Scientist: The most distinctive residue of this site is a lysine on a loop, flanked by hydrophobic and acidic side chains. It belongs to our target, a lipoyl domain-containing protein from Pseudomonadota, and the binder is a helical minibinder of 94 residues.

Target: MSAVSLNVDAWKDIDPATEALVDKWLVAEGAAVRAGQVLANVVLVKSNMDVVAPASGRLERILVKPGETFGKGKPIAELKESA

Starting binder: SEERRRRRRGLIRYLRELLEKRIAEAEKRIESRRGRRARLLFKQLLNILERIAAGEDARIGADEVREAAEAFDLSEEDRNFIYMVLDILRDLMQ

Co-folded model of the target and the binder:
């Protein structure tokens, strides 16, 4: 099981306590995904960013829903990697 | 002085109540992009207020809210409210 998260480098020069917002999910729970596939659009301060799949597999569970926020380093979904 | 401390406590209480009201109102607009982004910034302002009340430095966070308010597609009402709150927070941090 792999964590899906926004790269912590996105918080460079940003208050580490600042939270990001999930604008939308592009993939449903249970969907097959490929490494590098854009899974969600998020906002951190003024920047729109994409969160991508770290590996190919199945998007097992969405932890942070559209309209919800998340902190630096927090996973927003769980990915079950395929062999 | 006691008068200065009382004034500060009153202003913090006033701003907390105002932000809590605006957050609750923004919850009714969560389906829109504008509403979600307004709610985000109102919550960030409340967090900043609580850090100031605890004696913490919140200047970087306040700068971030100002940047976001300039960049986001917000209603004029929401943007002006955010700027007003940021001005009050700046005074509290002095």
């Amino acid at each position: 099981m792999s964590a899906v998260s926004l790269n912590v480098d996105a918080w460079k020069d940003i208050d580490p306590a600042t939270e990001a917002l999930v604008d939308k999910w592009l993939v449903a729970e249970g969907a097959a995904v490929r490494a590098g596939q854009v899974l969600a659009n998020v906002v951190l301060v003024k920047s729109n960013m994409d969160v991508v799949a770290p590996a190919s597999g199945r998007l097992e569970r969405i932890l942070v829903k559209p309209g919800e926020t998340f902190g630096k380093g927090k996973p927003i979904a769980e990915l079950k990697e395929s062999a | 002085s006691e008068e200065r401390r009382r004034r500060r406590r009153g202003l913090i209480r006033y701003l907390r109540e105002l932000l809590e009201k605006r957050i609750a109102e923004a919850e009714k607009r969560i389906e829109s992009r504008r509403g979600r982004r307004a709610r985000l910034l109102f919550k960030q302002l409340l967090n900043i207020l609580e850090r100031i009340a605890a004696g913490e430095d919140a200047r970087i966070g306040a700068d971030e809210v100002r940047e976001a308010a300039e960049a986001f597609d917000l209603s004029e009402e929401d943007r002006n409210f955010i700027y007003m709150v940021l001005d009050i927070l700046r005074d509290l941090m002095q």

How do they meet?

Colleague: Every structure and binding change here is a computational prediction rather than an observation. That lysine, target Lys46, pairs with Glu67 on the binder's helix 3. The same helix lies against the target loop containing Asp15, while helix 2 reaches strand residues Leu21 and Asp23.

Scientist: Our substitutions are all in the binder, each round building on the best design so far, the parent. Does E27G with A58T retain, exceed or fall short of the starting design's binding?

Colleague: It is predicted to exceed it by far, and becomes the parent. Neither position, in helix 1 and a loop respectively, holds a steady target contact before or after. Elsewhere, binder Arg36 gains a salt bridge and backbone hydrogen bond with target Asp23, and binder Arg39 bonds to the backbone of target Gly67. The effect seems indirect, and neither substitution can be singled out.

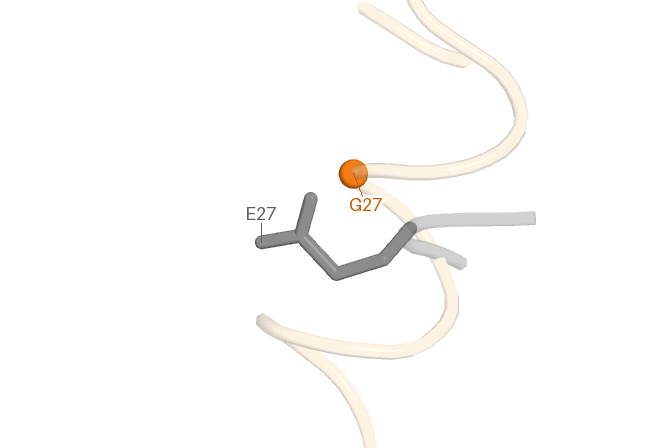
E27G, with no target residue near enough to draw; close-ups show old side chains gray, new ones orange and target residues blue. Here and below, any dashes link polar atoms that lie close in one sampled model; only those that persist from model to model count as bonds in the text.

Scientist: Which binds more strongly, K43A or the parent?

Colleague: The parent, by a wide predicted margin. Binder Lys43, on helix 2, hydrogen-bonds to target Thr69. Alanine has neither the reach nor a donor group, and the variant finds no reliable placement, suggesting that this bond helps anchor the helix.

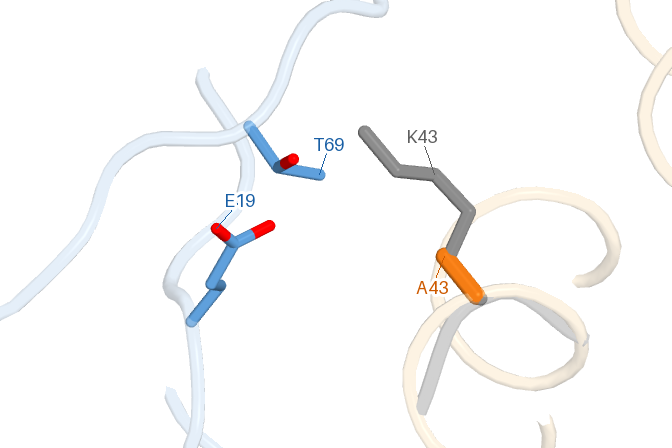
K43A laid onto the parent's pose, with target Glu19 and Thr69.

Scientist: What is the net effect of R39K with E64Q?

Colleague: A large predicted loss. Binder Lys39 trades arginine's bond to target Gly67 for a salt bridge with target Glu68. On helix 3, binder Glu64 packs against target Ile14, Asp15 and Val45, and hydrogen-bonds to the Asp15 backbone and Thr18. Glutamine adds a bond to the target's Asp13 backbone but gives up Thr18 and the Asp15 packing. This round cannot divide the blame.

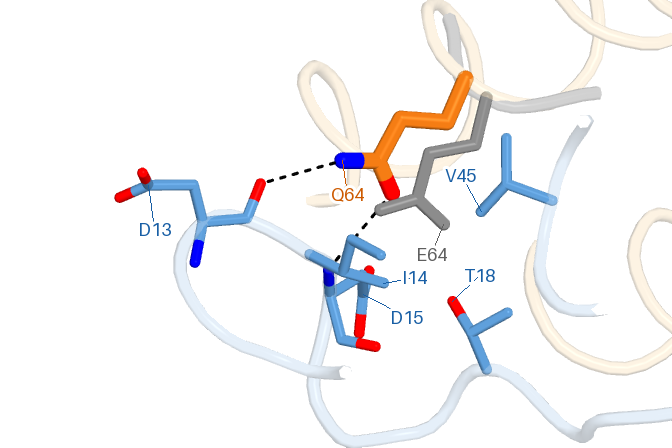
E64Q with target Asp13, Ile14, Asp15, Thr18 and Val45.

Scientist: How should G61A rank against the parent?

Colleague: Above it in predicted binding, so it is carried forward. Binder Gly61, on helix 3, only grazes target Asp15, whereas alanine packs against it. The methyl probably fills a small gap, and alanine also suits a helix better.

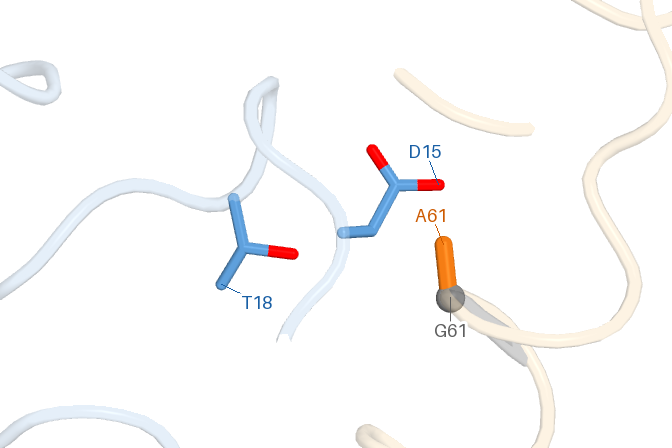
G61A with target Asp15 and Thr18.

Scientist: Is R36A with E64L beneficial, detrimental or neutral?

Colleague: Strongly detrimental, as modelled. Binder Ala36 still rests against target Leu21 and Gly67 but cannot form the Asp23 salt bridge. Binder Leu64 keeps only the packing on target Val45, and binder Ile60 and Ala61 leave target Asp15. New salt bridges elsewhere apparently fail to compensate.

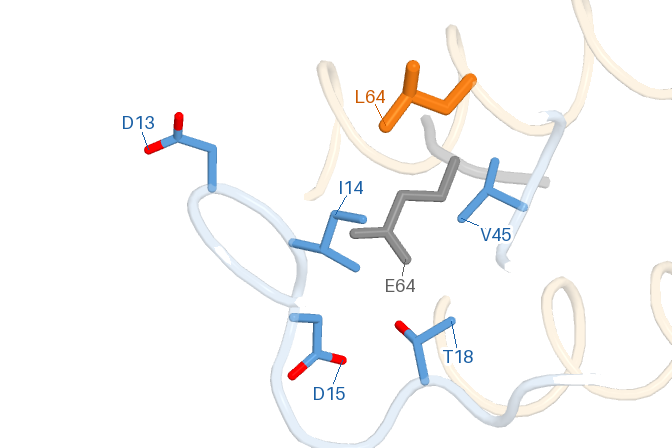
E64L with target Asp13, Ile14, Asp15, Thr18 and Val45.

Scientist: Tighter or looser binding after I23D with N47M?

Colleague: Neither, really, in the prediction, so the parent stays. Binder position 23, in helix 1, has no lasting target contact either way. Binder Met47 packs against target Glu19, which asparagine only brushes, while binder Glu64 loses its packing on target Asp15. These changes may offset each other.

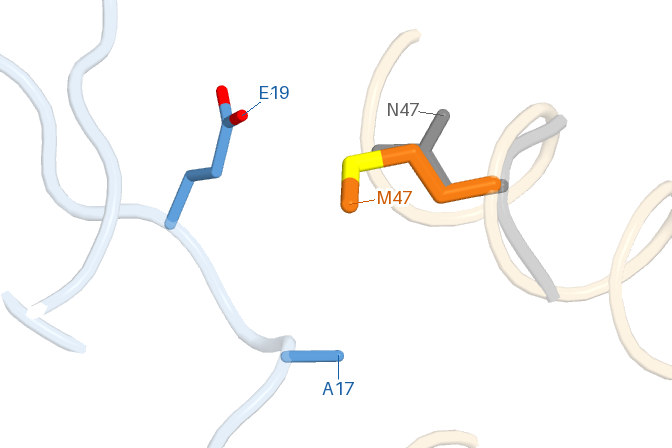
N47M with target Ala17 and Glu19.

Scientist: Does L40F retain the parent's binding, exceed it or fall short?

Colleague: It is predicted to fall far short. Binder Leu40, on helix 2, packs against target Leu21, and phenylalanine extends that to Glu19, Ala20 and Thr69. But binder Lys43 loses its bond to target Thr69, and binder Gln44 its bond to the target's Glu19 backbone. The ring may displace polar contacts without supplying any.

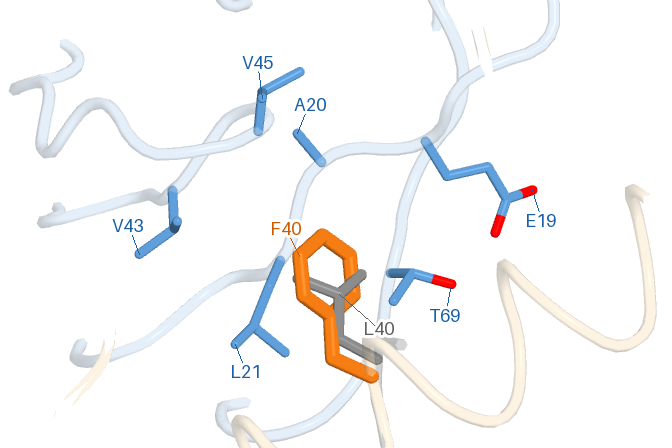
L40F with target Glu19, Ala20, Leu21, Val43, Val45 and Thr69.

Scientist: Rank L40I with E64F against the parent.

Colleague: The parent is expected to bind much more strongly, and the variant has no dependable pose. Isoleucine's branching could disturb the fit against target Leu21, and phenylalanine cannot make the hydrogen bonds of binder Glu64. Either might be responsible.

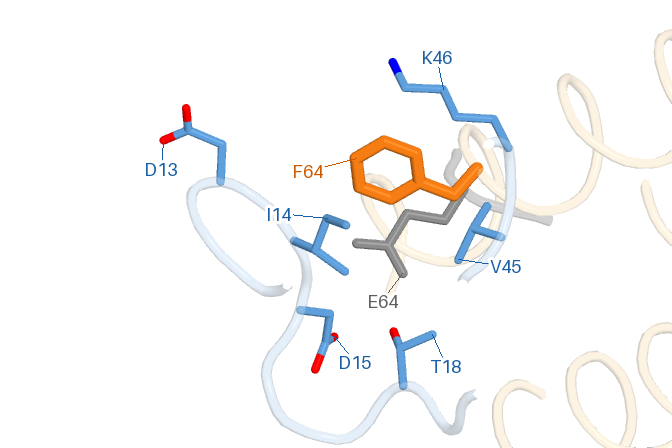
E64F with target Asp13, Ile14, Asp15, Thr18, Val45 and Lys46.

Scientist: What does E67K do to binding overall?

Colleague: It gives a net predicted loss. The salt bridge from binder Glu67 to target Lys46 disappears, and the new lysine scarcely meets that residue. Placing two positive charges together probably adds to the cost.

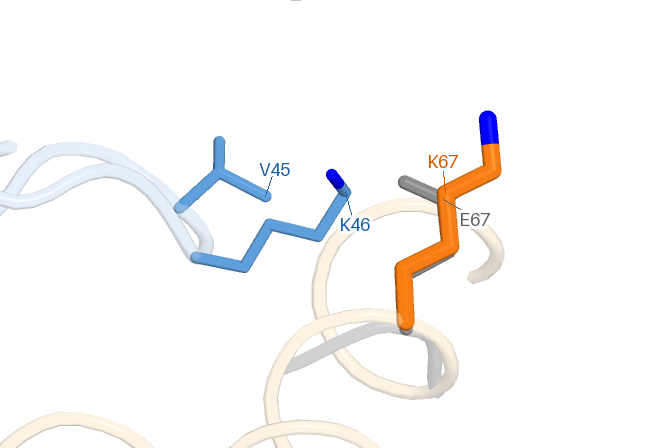
E67K with target Val45 and Lys46.

Scientist: Where does I30L with E67M rank?

Colleague: About level with the parent in predicted binding, and it is not kept. In a binder loop, Ile30 skims target Pro66, whereas Leu30 packs against target Gly67. Binder Met67 gives up the salt bridge, only grazing target Val45 and Lys46. Either the bridge is dispensable when no like charge replaces it, or the new packing compensates.

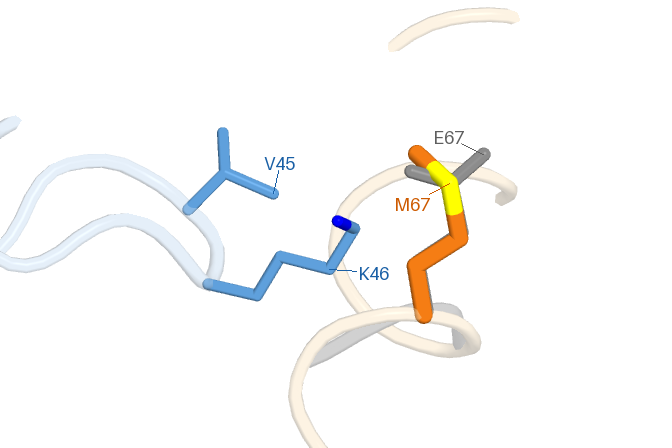
E67M with target Val45 and Lys46.

Scientist: Which label fits R51H with F72M: beneficial, detrimental or neutral?

Colleague: Detrimental, with a large computed drop. Binder Arg51, on helix 2, forms a salt bridge with target Asp15, and Phe72, in a binder loop, packs against target Val43. Neither replacement holds a steady contact, and the binder sits differently. Histidine's shorter reach or the missing phenyl ring could explain it.

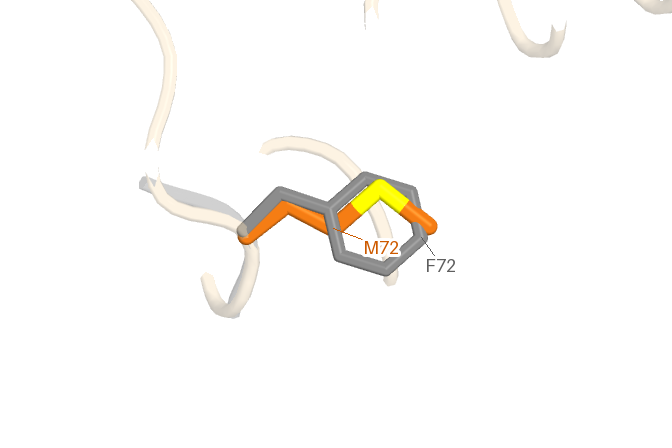
F72M, with the parent laid onto the new pose and no target residue near enough to draw.

Scientist: Is binding tighter or looser with R33E and N47E?

Colleague: Much looser, the prediction says. On helix 2, binder Arg33 lightly touches target Asp23 and Asn48, and glutamate loses even that. Binder Glu47 lands near the like charge of target Glu19. Adding acids opposite an acidic surface plausibly causes repulsion.

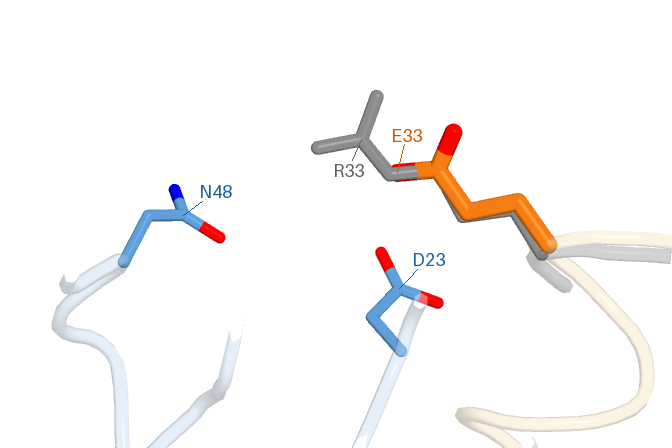
R33E with target Asp23 and Asn48.

Scientist: Does L40Q with E64D match the parent, exceed it or fall short?

Colleague: It falls far short in the model, with no trustworthy pose. Glutamine puts a polar group against target Leu21. Aspartate keeps the charge of binder Glu64 but may be too short to reach its partners. Their separate costs are unknown.

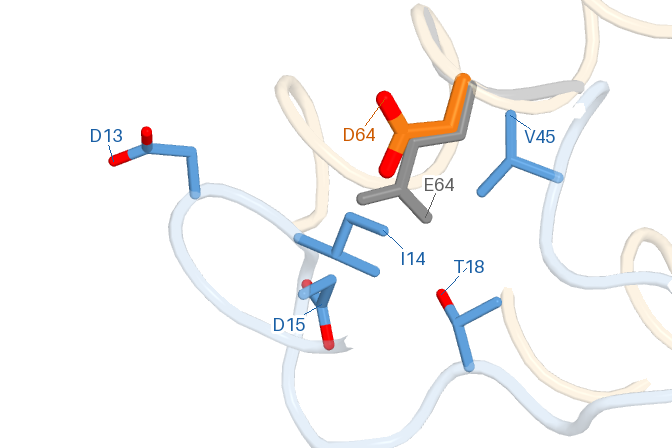
E64D laid onto the parent's pose, with target Asp13, Ile14, Asp15, Thr18 and Val45.

Scientist: Between the parent and E64Q alone, which binds more strongly?

Colleague: The parent is predicted to be far stronger. Glutamine again bonds to the target backbone at Asp13 and Asp15 but loses Thr18, and binder Ile60 slips off target Asp15. With length nearly unchanged, the carboxylate seems to matter, perhaps because both its oxygens accept hydrogen bonds.

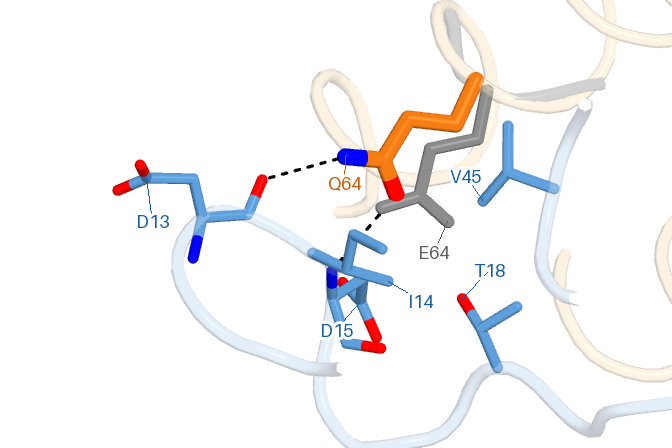
E64Q with target Asp13, Ile14, Asp15, Thr18 and Val45.

Scientist: And the net effect of R36L?

Colleague: A large loss of computed binding. Leucine keeps binder Arg36's packing on target Gly67 but loses both the Leu21 contact and the Asp23 salt bridge. Like the alanine variant, this suggests the position needs a long, positive side chain.

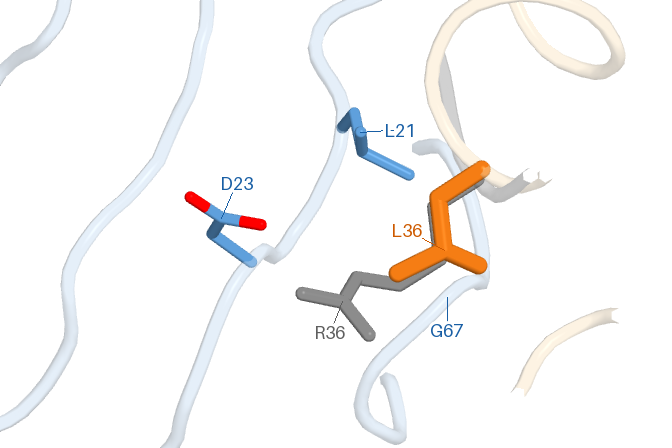
R36L with target Leu21, Asp23 and Gly67.

Scientist: How does E64S with E67R rank?

Colleague: Far below the parent in the prediction, without a convincing placement. Serine is probably too short to replace the contacts of binder Glu64, and arginine would bring a like charge toward target Lys46.

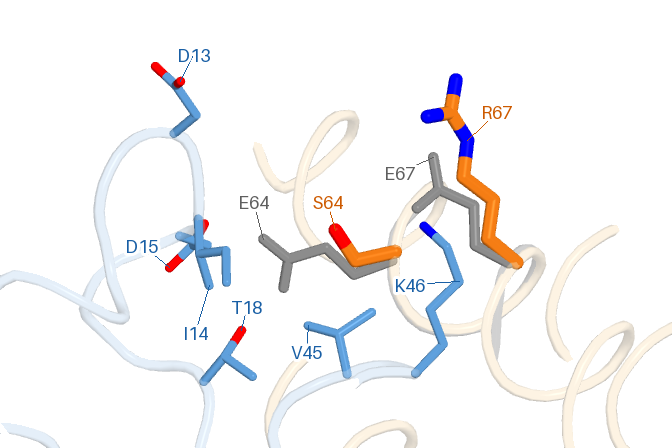
E64S and E67R laid onto the parent's pose, with target Asp13, Ile14, Asp15, Thr18, Val45 and Lys46.

Scientist: Would you call K43P with E64I beneficial, detrimental or neutral?

Colleague: Predicted to be highly detrimental. The pose changes, and neither new residue keeps a steady target contact. The hydrogen bonds to target Thr69, Thr18 and the Asp15 backbone all go, and proline may also distort helix 2.

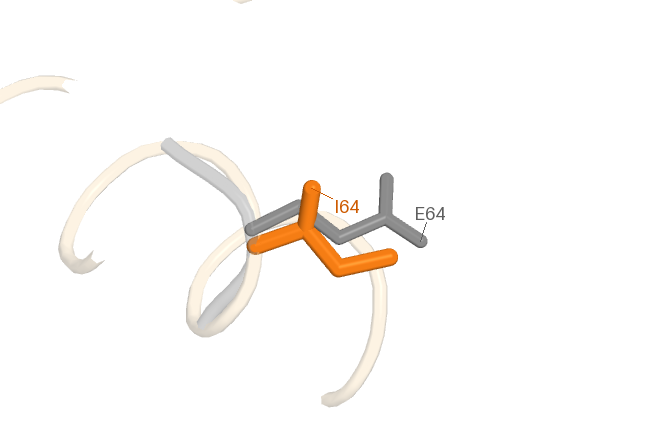
E64I, with the parent laid onto the new pose and no target residue near enough to draw.

Scientist: Tighter or looser after R37Q with I60S?

Colleague: Far looser, as computed. Binder Arg37, on helix 2, forms a salt bridge with target Asp23 and a hydrogen bond with target Asn48, while glutamine merely brushes target Leu21. Binder Ser60 swaps packing on target Asp15 for a hydrogen bond. Binder Arg33 takes over both of Arg37's partners, so the contacts do not fully explain the drop.

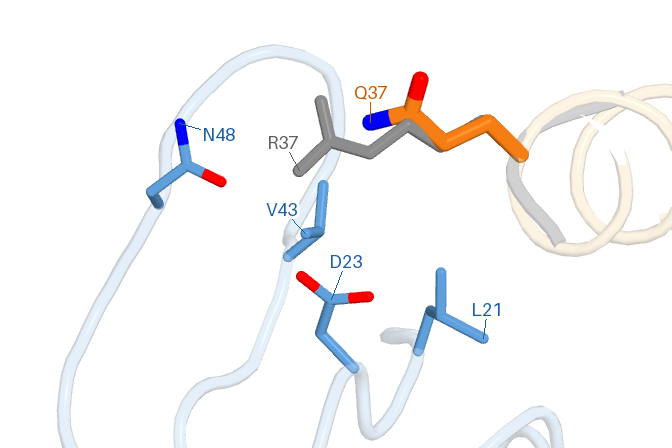
R37Q with target Leu21, Asp23, Val43 and Asn48.

Scientist: Does L40Y with I60L retain, exceed or fall short of the parent's binding?

Colleague: It is predicted to exceed it, and is kept. Binder Tyr40 packs against the same target residues as phenylalanine, but also hydrogen-bonds to the target backbone at Glu19 and Val45, and binder Lys43 keeps its bond. The hydroxyl may be what makes a ring suitable here. Binder Leu60 adds packing on target Ile14 to that on Asp15, so the credit cannot be assigned to either alone.

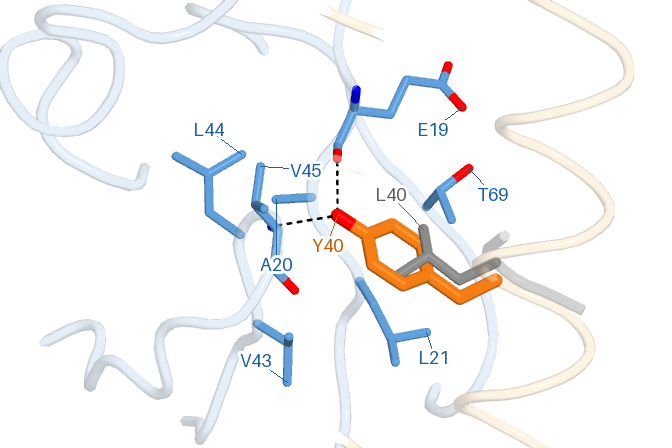
L40Y with target Glu19, Ala20, Leu21, Val43, Leu44, Val45 and Thr69.

Scientist: Which design is best overall?

Colleague: That one, carrying E27G, A58T, G61A, L40Y and I60L. Its predicted binding is far better than the start's, and its interface is modelled with confidence.

Final binder: SEERRRRRRGLIRYLRELLEKRIAEAGKRIESRRGRRARYLFKQLLNILERIAAGEDTRLAADEVREAAEAFDLSEEDRNFIYMVLDILRDLMQ

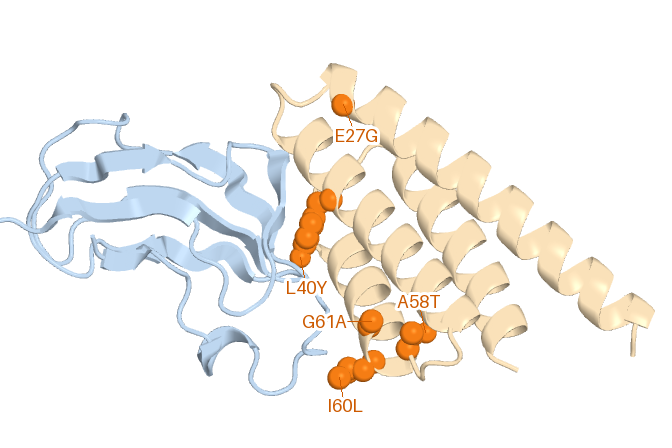
The final complex, with the target pale blue, the binder pale orange and side chains that differ from the start as orange spheres.

Scientist: So what does this target want from a binder?

Colleague: On helix 2, the predictions favor long, positive side chains: Arg36 facing target Asp23 and Lys43 reaching target Thr69. On helix 3, they favor Glu64 bonding to target Thr18 and the Asp15 backbone, with Ala61 packed alongside. Paired substitutions give less direct support for binder Tyr40, Leu60, Arg37, Arg51 and Phe72, and for Gly27 with Thr58 away from the interface.

They disfavor replacing binder Glu64, even with glutamine, and placing a positive charge opposite target Lys46. Added acids near target Glu19 and Asp23 also look unfavorable, as does phenylalanine at binder position 40. Extra packing appears most useful when the surrounding hydrogen bonds survive.